Side-chain replacements in a nanobody directed at a MarR-type helix-turn-helix protein

A tryptophan on a target helix is the most distinctive residue of this site, its broad indole ring offering both a hydrophobic face and a hydrogen-bond donor. The target is a bacterial HTH MarR-type domain-containing protein, and the binder is a nanobody (VHH). All structures and binding changes described here are computed, not measured.

Target sequence: MAKRKKEIQVGVRNEKDIRREVIAAWKAAERGESPKRPVERIYFTDVATLLKTLTNRRYDLLHSLRHKGPMSARALSQLLERDYKNVHTDVKALLQIGLIETDKDGRFYVPWDRISTEIELAA

Starting binder sequence: EVQLVESGGGLVQTGGSLRLSCTASGSNPFLNSMGWYRQVPGTQYELVAGIFVLDLTYYEDSVKGRFTISRDNAKNTLYLQMNSLKPEDTGMYYCAGRRVGEKGLSWGQGTQVTVSS

Predicted structure:
């Protein structure tokens, strides 16, 4: 019995393909389906927006949060030795795109075993 | 856990406007993606408009240019601005949403929109 790895793919796709993927995922959820693929997808329309959203600092935050486990934004700012206001901004941005979640106690955590990336340079 | 409550429906004349609201509440009210469905009498549910991760929007062809979806994350509220309403827009409008990774949609109870001639 193989455990299912929870994966999210972050990348760049043209707008038509993004719309198709998003509508398909929404329709599956509408039917209550648990698709066999373990991959959620979040796509940006261009690489500049992706890099502006997923900065080095936000990647470091994700890595630390996944490695250390659930914590508050205050605890995370102390761990990262960064200003709380900036960490809170980063946490909110990552929550909004689905890379982190909040548990019932208000702590942030990374639910993904793998984050894969795909950037199309010829877009 | 999240509950969705719609408001703003009502009776309006052809050519008029309405603004629907849907407020999310509960222990974890943030939803990554949200949308508006409608059930026009004699038809099935159809996704009218959606606002998805990274503010990607979707509009059904019959409402493009007339309806605008938006959200206010600070208020956990989804909006649908409906302009140039037609009798064909009459129906029950439902708010729906999900978090990334969730299997199903969370649904509101609906708000009636009636467009008179």
């Amino acid at each position: 019995m193989a455990k299912r790895k929870k994966e999210i793919q972050v990348g760049v796709r043209n707008e038509k393909d993004i719309r198709r993927e998003v509508i398909a995922a929404w329709k599956a959820a509408e039917r209550g389906e648990s698709p066999k693929r373990p991959v959620e997808r979040i796509y940006f329309t261009d690489v500049a927006t992706l890099l502006k959203t997923l900065t080095n600092r936000r990647y470091d935050l994700l890595h630390s949060l996944r490695h250390k486990g659930p914590m508050s934004a205050r605890a995370l700012s102390q761990l990262l030795e960064r200003d709380y206001k900036n960490v809170h901004t980063d946490v909110k941005a990552l929550l909004q795109i689905g890379l982190i979640e909040t548990d019932k106690d208000g702590r942030f955590y990374v639910p993904w075993d793998r984050i894969s990336t795909e950037i199309e340079l010829a877009a | 856990e999240v509950q969705l409550v719609e408001s703003g429906g009502g009776l309006v004349q052809t050519g008029g406007s309405l603004r629907l609201s849907c407020t999310a509440s509960g222990s974890n009210p943030f939803l990554n993606s949200m949308g508006w469905y409608r059930q026009v009498p004699g038809t099935q549910y159809e996704l009218v408009a959606g606002i998805f991760v990274l503010d990607l929007t979707y509009y059904e062809d019959s409402v493009k240019g007339r309806f605008t979806i938006s959200r206010d994350n600070a208020k956990n509220t989804l909006y649908l601005q409906m302009n140039s309403l037609k009798p064909e827009d009459t129906g029950m409008y439902y708010c729906a949403g999900r978090r990334v990774g969730e299997k199903g949609l969370s649904w509101g109870q609906g708000t009636q929109v009636t467009v008179s001639s």

Numbering is sequential along each chain rather than by an antibody scheme. In the starting model, the tryptophan, target W26, is surrounded by binder S33, Y37, F52, A96, R98 and L105. Binder CDR2 extends along the same helix and toward target I42, F44 and I97, while CDR1 meets target L95 and Q96. All replacements are in the binder, and each mutant is built on and compared with the baseline, the best design up to that point.

(1) Annotation for S to T at position 33, Y to R at 58 and L to I at 105: predicted to be strongly affinity-reducing. In the baseline, binder S33 and L105 lie against target W26, and Y58 against target I23. The mutant has no reliable docked arrangement, so its contacts cannot be read. Added branching near the indole or a charge beside the isoleucine could be responsible.

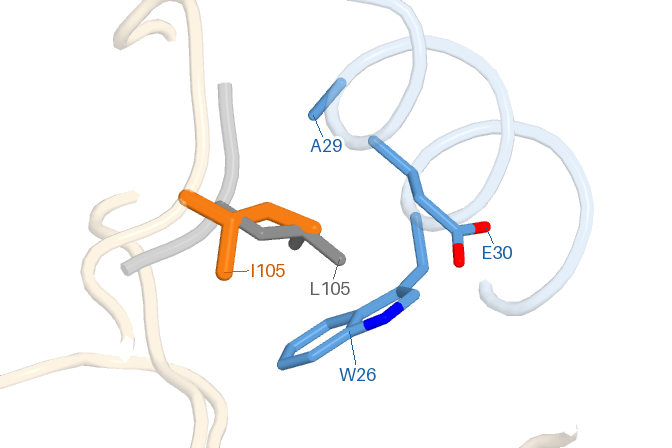
L to I at binder position 105 near target W26, A29 and E30, with the old side chain gray, the new one orange and target residues blue. Only one of the repeated predictions is pictured each time, with dashes for its possible hydrogen bonds; the text goes by what most predictions agree on, which may be fewer bonds.

(2) Predicted affinity after S to W at position 33 and V to A at 100: reduced. Binder W33 keeps the serine's contact with target W26 and adds A25. In CDR3, A100 still meets target E40 and W112 but no longer reaches G98. The shorter side chain may underfill that site, or the large new ring may be awkward to accommodate.

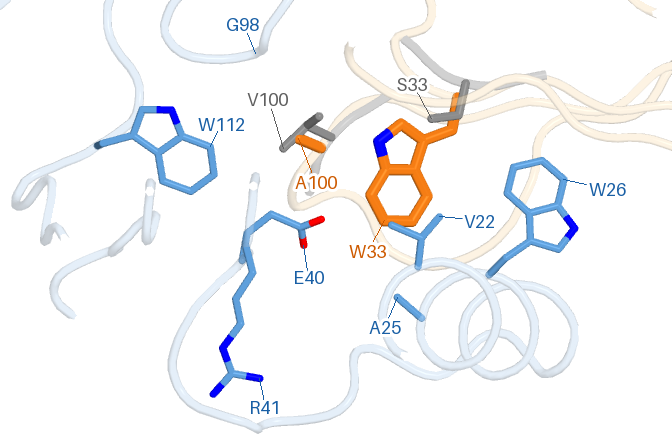
S to W at position 33 and V to A at 100, with target A25, W26, E40, G98 and W112.

(3) Combining N to D at position 32, F to E at 52 and G to P at 104 appears, in the model, highly detrimental to binding. No dependable complex emerges. Aspartate lacks the amide donor with which binder N32 can bond to the backbone of target L95 and Q96, and glutamate puts a charge where F52 covers target V22 and W26. Proline may also constrain CDR3 where G104 grazes target A29.

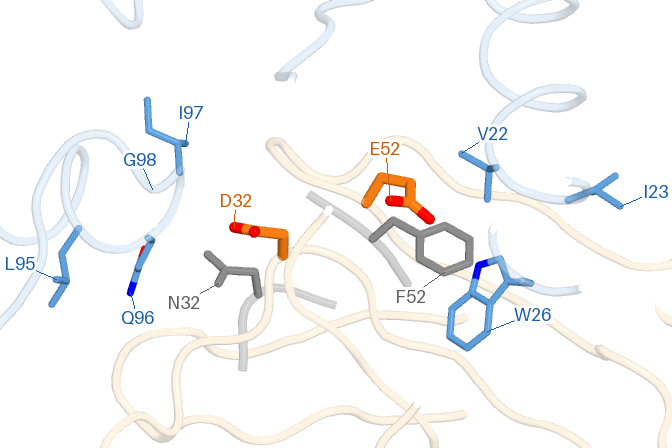
N to D at position 32 and F to E at 52, with target V22, W26, L95 and Q96.

(4) With L to R at position 56 and L to F at 105, the complex is predicted to be much looser than with the baseline. The model cannot place this mutant with confidence. Binder L56 rests on target I18, R19 and V22, where another arginine might be repelled by R19. Phenylalanine may fit poorly in the space L105 occupies beside target W26, A29 and E30.

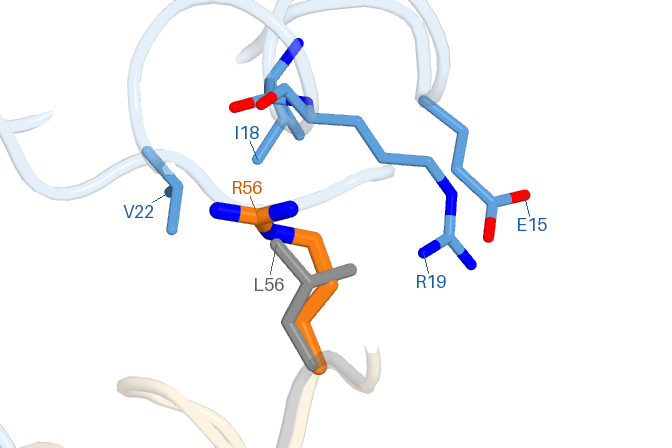
L to R at position 56, overlaid on the baseline pose, with target E15, I18, R19 and V22.

(5) The mutant with L to D at position 54 and Y to Q at 58, modelled against the target, shows a loss in affinity. Binder Q58 still meets target I23, but D54 makes no lasting contact where leucine touches target F44 and I97. Binder V53 also leaves target I42, and the salt bridge from binder R98 to target E40 disappears. A carboxylate is plausibly a poor partner for this hydrophobic patch.

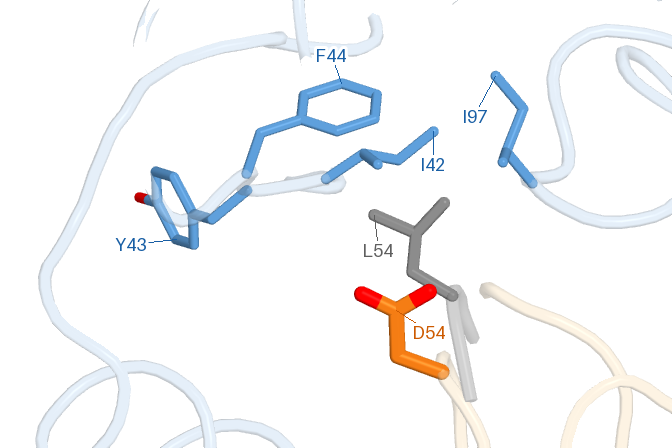
L to D at position 54, with target I42, Y43, F44 and I97.

(6) Annotation for F to P at position 52 and L to V at 54: strongly affinity-reducing in the prediction. No trustworthy pose is available. Both replacements shorten CDR2 side chains, the first facing target V22 and W26 and the second target F44 and I97. Hydrophobic character without sufficient reach may be inadequate, and proline may also distort the loop.

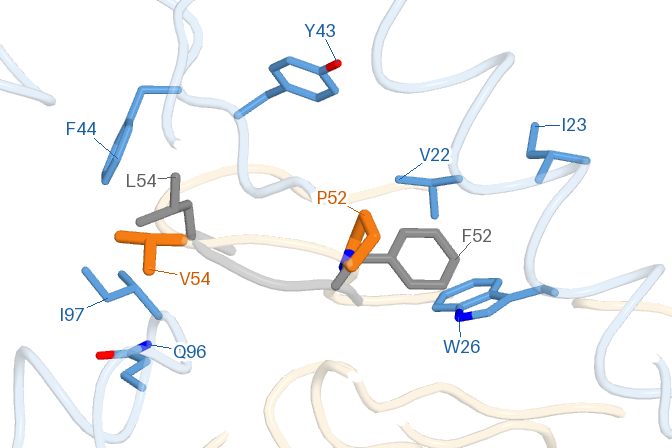
F to P at position 52 and L to V at 54, with target V22, W26, F44 and I97.

(7) Computed affinity after F to V at position 30, A to W at 96 and K to H at 103: reduced. Binder V30 still touches target L95 and Q96, W96 remains on target W26, and H103 is peripheral, like the lysine. Binder L56 gains target E15 and N73 bonds to target Q96, but V53 loses target I42 and L54 loses I97. The altered side-chain volumes may ease CDR2 off its hydrophobic patch.

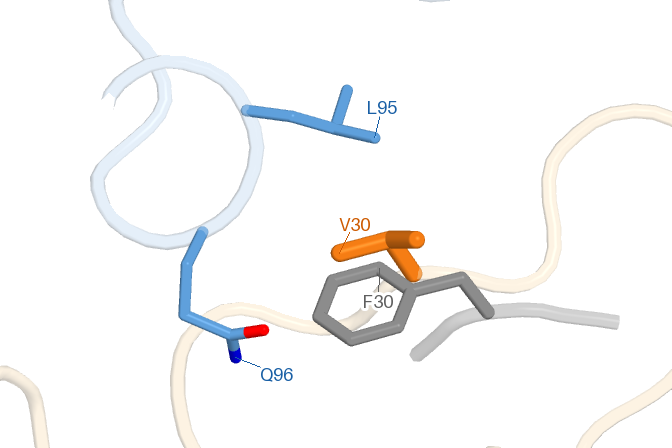
F to V at position 30, with target L95 and Q96.

(8) The combination of S to Q at position 33, A to W at 96 and L to H at 105 is predicted to be detrimental to binding. All of these positions border target W26. Binder W96 and H105 still touch it, but Q33 has no persistent partner, and H105 gives up target A29 and E30. A new contact between binder L56 and target E15 apparently does not offset the poorer fit around the indole.

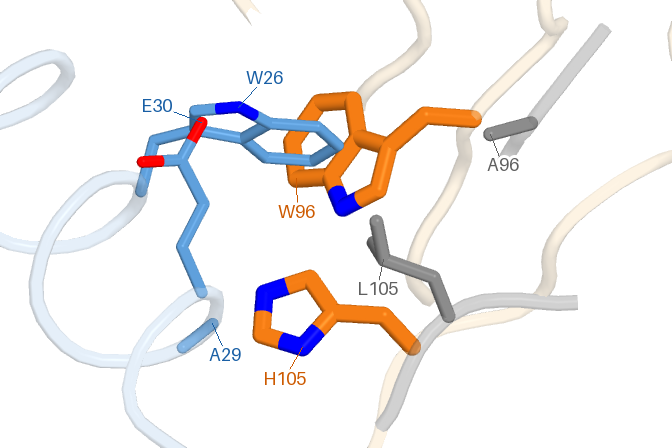
A to W at position 96 and L to H at 105, with target W26, A29 and E30.

(9) The complex bearing N to Y at position 32 and V to R at 100 is expected to be looser than the baseline complex. Binder Y32 only brushes the target, losing the hydrogen bonding to the L95 and Q96 backbone. Binder R100 forms a salt bridge with target E40, but R98 loses its own, suggesting an exchange of partners with little net benefit. Binder V53 also separates from target I42 and I97.

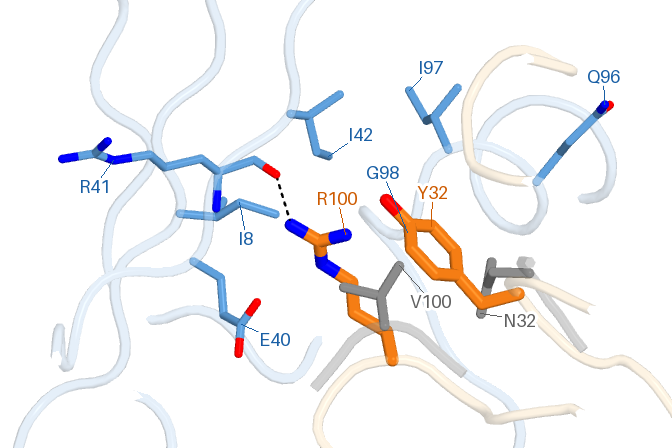
N to Y at position 32 and V to R at 100, with target E40, I42, Q96, I97 and G98.

(10) The mutant with N to S at position 28 and K to R at 103, modelled against the target, shows a gain in affinity. Both original residues only skim the surface. Binder S28 now hydrogen-bonds to the backbone of target T102 and D103, while R103 bonds to target S34 and the G32 backbone. Binder G104 also gains a main-chain bond with target A29. The hydroxyl and guanidinium seem to secure the interface edges, and both enter the baseline.

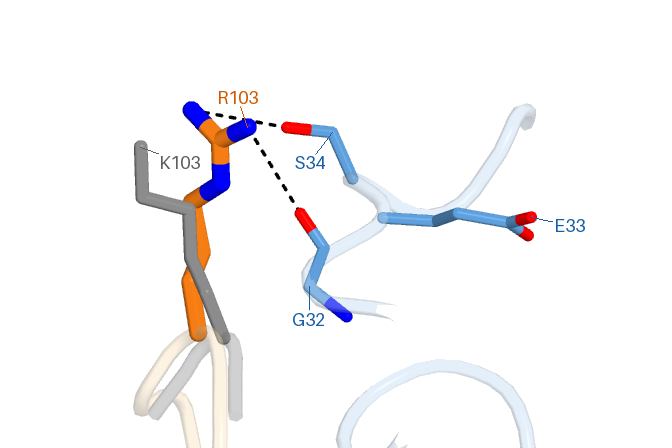
K to R at position 103, with target G32, E33 and S34.

(11) Annotation for G to A at position 104 and L to I at 105: predicted to be affinity-reducing. Binder I105 keeps the leucine's partners, target W26, A29 and E30, but A104 loses the main-chain bond to A29. Binder V53 leaves target I42, while L56 gains E15. A small change in CDR3 geometry may be responsible, arising from either replacement.

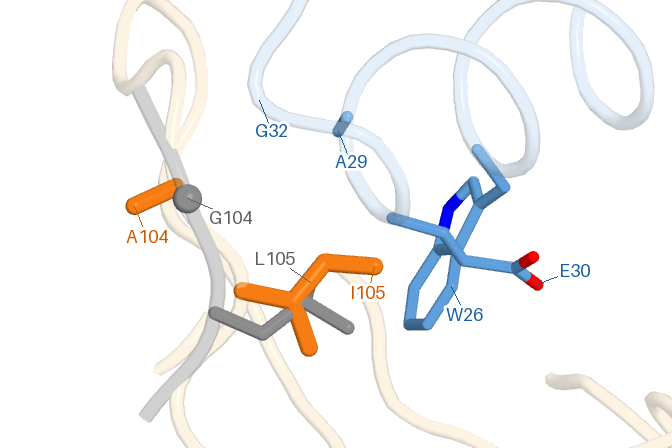
G to A at position 104 and L to I at 105, with target W26, A29, E30 and G32.

(12) Predicted affinity after S to N at position 28 and V to L at 100: reduced. The restored binder N28 bonds to target T102 but misses the D103 backbone. Binder L100 retains target E40 and G98 and trades W112 for I42. Binder V53 loses target I97, and G104 its bond to target A29, so the longer leucine may reposition nearby loops.

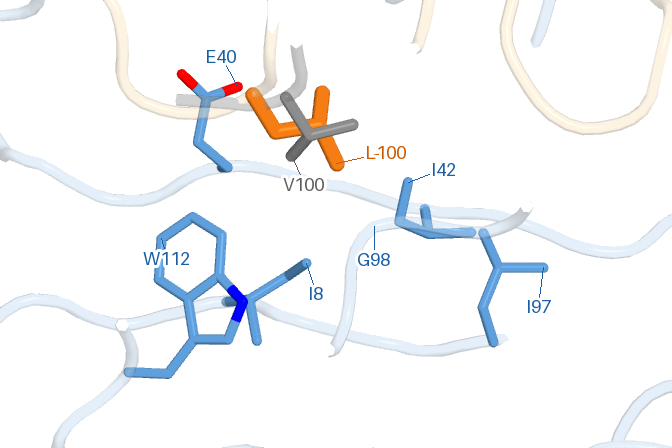
V to L at position 100, with target E40, I42, G98 and W112.

(13) Together, S to R at position 33, F to M at 52 and L to F at 105 appear very detrimental to predicted binding. The binder shifts on the target. Its R33 leaves target W26 for the R41 backbone, M52 stays on V22 and W26, and F105 loses E30. New backbone bonds form, but framework Y37 loses its original hydrogen bonds to target W26 and E30. Added bulk around the indole plausibly forces the rearrangement.

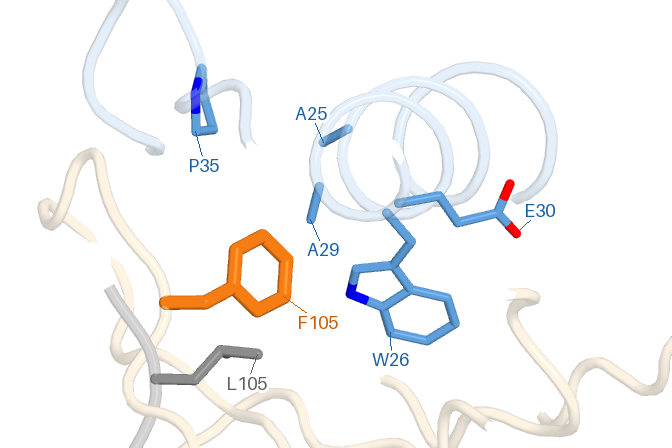
L to F at position 105, with target A25, W26, A29 and E30.

(14) With N to Q at position 32 and A to I at 96, the modelled complex is likely much looser than with the baseline. Binder Q32 finds no stable partner in place of the target L95 and Q96 backbone. Binder I96 touches target W26, but Y37 loses its hydrogen bond to that residue and R98 its packing against it. Binder L56 also exchanges target V22 for E15. The branched isoleucine may crowd its neighbours off the indole.

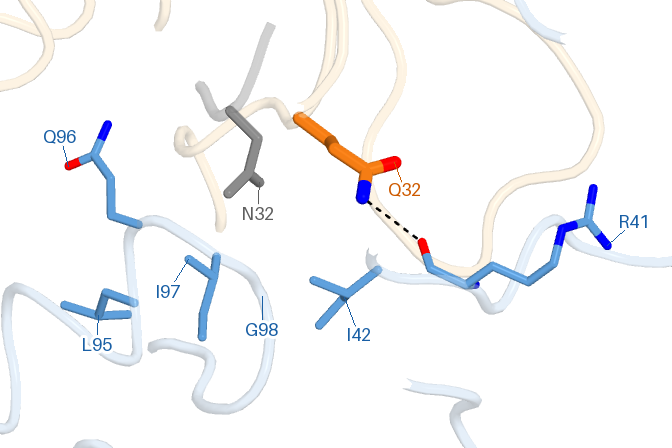
N to Q at position 32, with target L95, Q96, I97 and G98.

(15) The mutant with L to M at position 56 and Y to N at 58 shows a computed gain in affinity. Binder M56 keeps target I18 and R19 but releases V22. Binder N58 retains target I23 and adds a hydrogen bond to R19, while F52 now also reaches I23. The small amide may provide an acceptor for the arginine while leaving room for F52. Both replacements are carried forward.

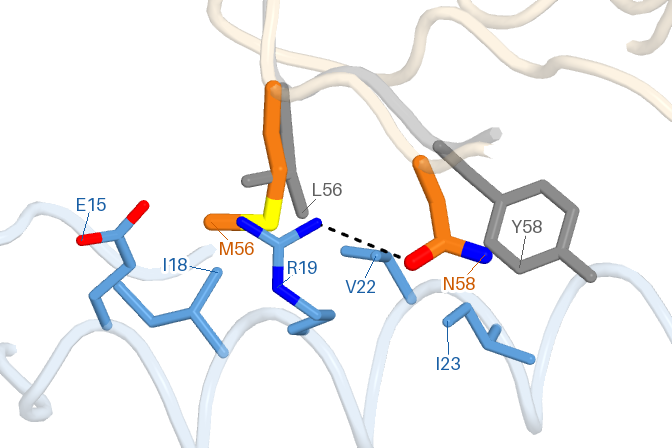
L to M at position 56 and Y to N at 58, with target I18, R19, V22 and I23.

(16) Annotation for S to D at position 33 and A to G at 96: affinity-reducing in the model. Binder D33 remains against target W26, whereas G96 hardly reaches it. Binder R98 loses a contact with target A29, although M56 picks up V22. Removing the alanine methyl may leave a gap, and a carboxylate beside the indole may be costly to desolvate.

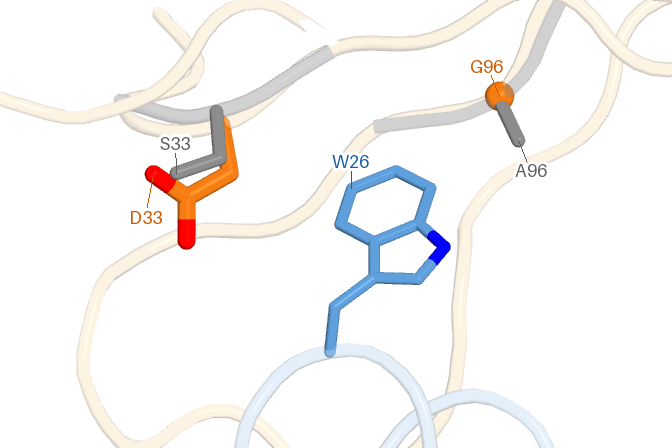
S to D at position 33 and A to G at 96, with target W26.

(17) Predicted affinity after N to Q at position 32, S to N at 33 and G to R at 104: improved. Binder Q32 bonds to target E101 and the L95 backbone and lies against Q96 and G98, while N33 stays on target W26. Binder R104 rests on target G32, replacing the glycine's bond to A29, and R103 loses its G32 backbone bond. Binder L54 gains target I97 and M56 gains V22. The contrast with mutant 14 suggests that glutamine's extra reach depends on its surroundings. All three replacements are retained.

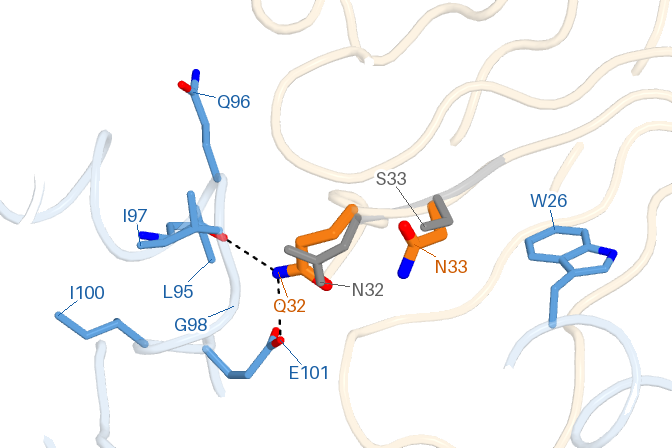
N to Q at position 32 and S to N at 33, with target W26, L95, Q96, G98 and E101.

Mutant 17 is the best design overall, with a confidently modelled interface and much stronger predicted binding than the starting nanobody. It carries the new residues S28, Q32, N33, M56, N58, R103 and R104.

Final binder sequence: EVQLVESGGGLVQTGGSLRLSCTASGSSPFLQNMGWYRQVPGTQYELVAGIFVLDMTNYEDSVKGRFTISRDNAKNTLYLQMNSLKPEDTGMYYCAGRRVGERRLSWGQGTQVTVSS

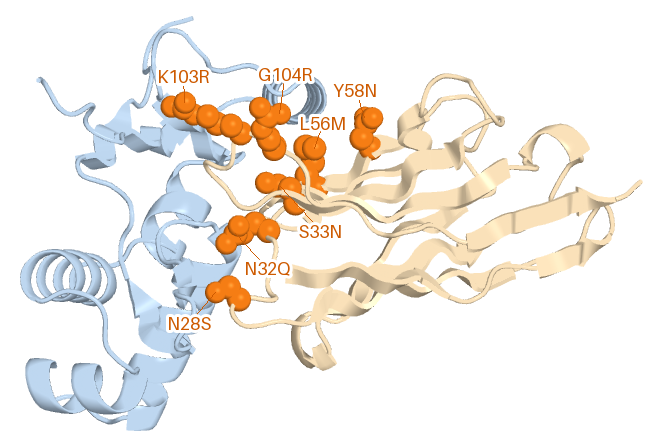
The final complex, with the target pale blue, the binder pale orange and side chains that differ from the start as orange spheres.

Because replacements always come in groups, preferences at single positions are inferences. The predictions favor a close fit around target W26, supplied by aromatic binder Y37 and F52, alanine at 96, leucine at 105 and a compact, neutral amide at 33. They also favor uncharged, hydrophobic side chains at binder 53, 54 and 56, facing target I97, F44 and V22. Valine at binder 100 suits the site formed by target E40, G98 and W112, alongside binder R98 paired with E40.

At the edges, the predictions favor polar groups that reach a partner: binder S28 to target T102 and D103, Q32 to L95 and E101, N58 to R19, and R103 to S34. They weigh against charges at binder 52, 54 or 56, prolines in the contacting loops, resizing 96 or 100, and bulky or charged side chains at 33. New contacts appear least useful when they come with a loss of the existing fit around target W26 or I97.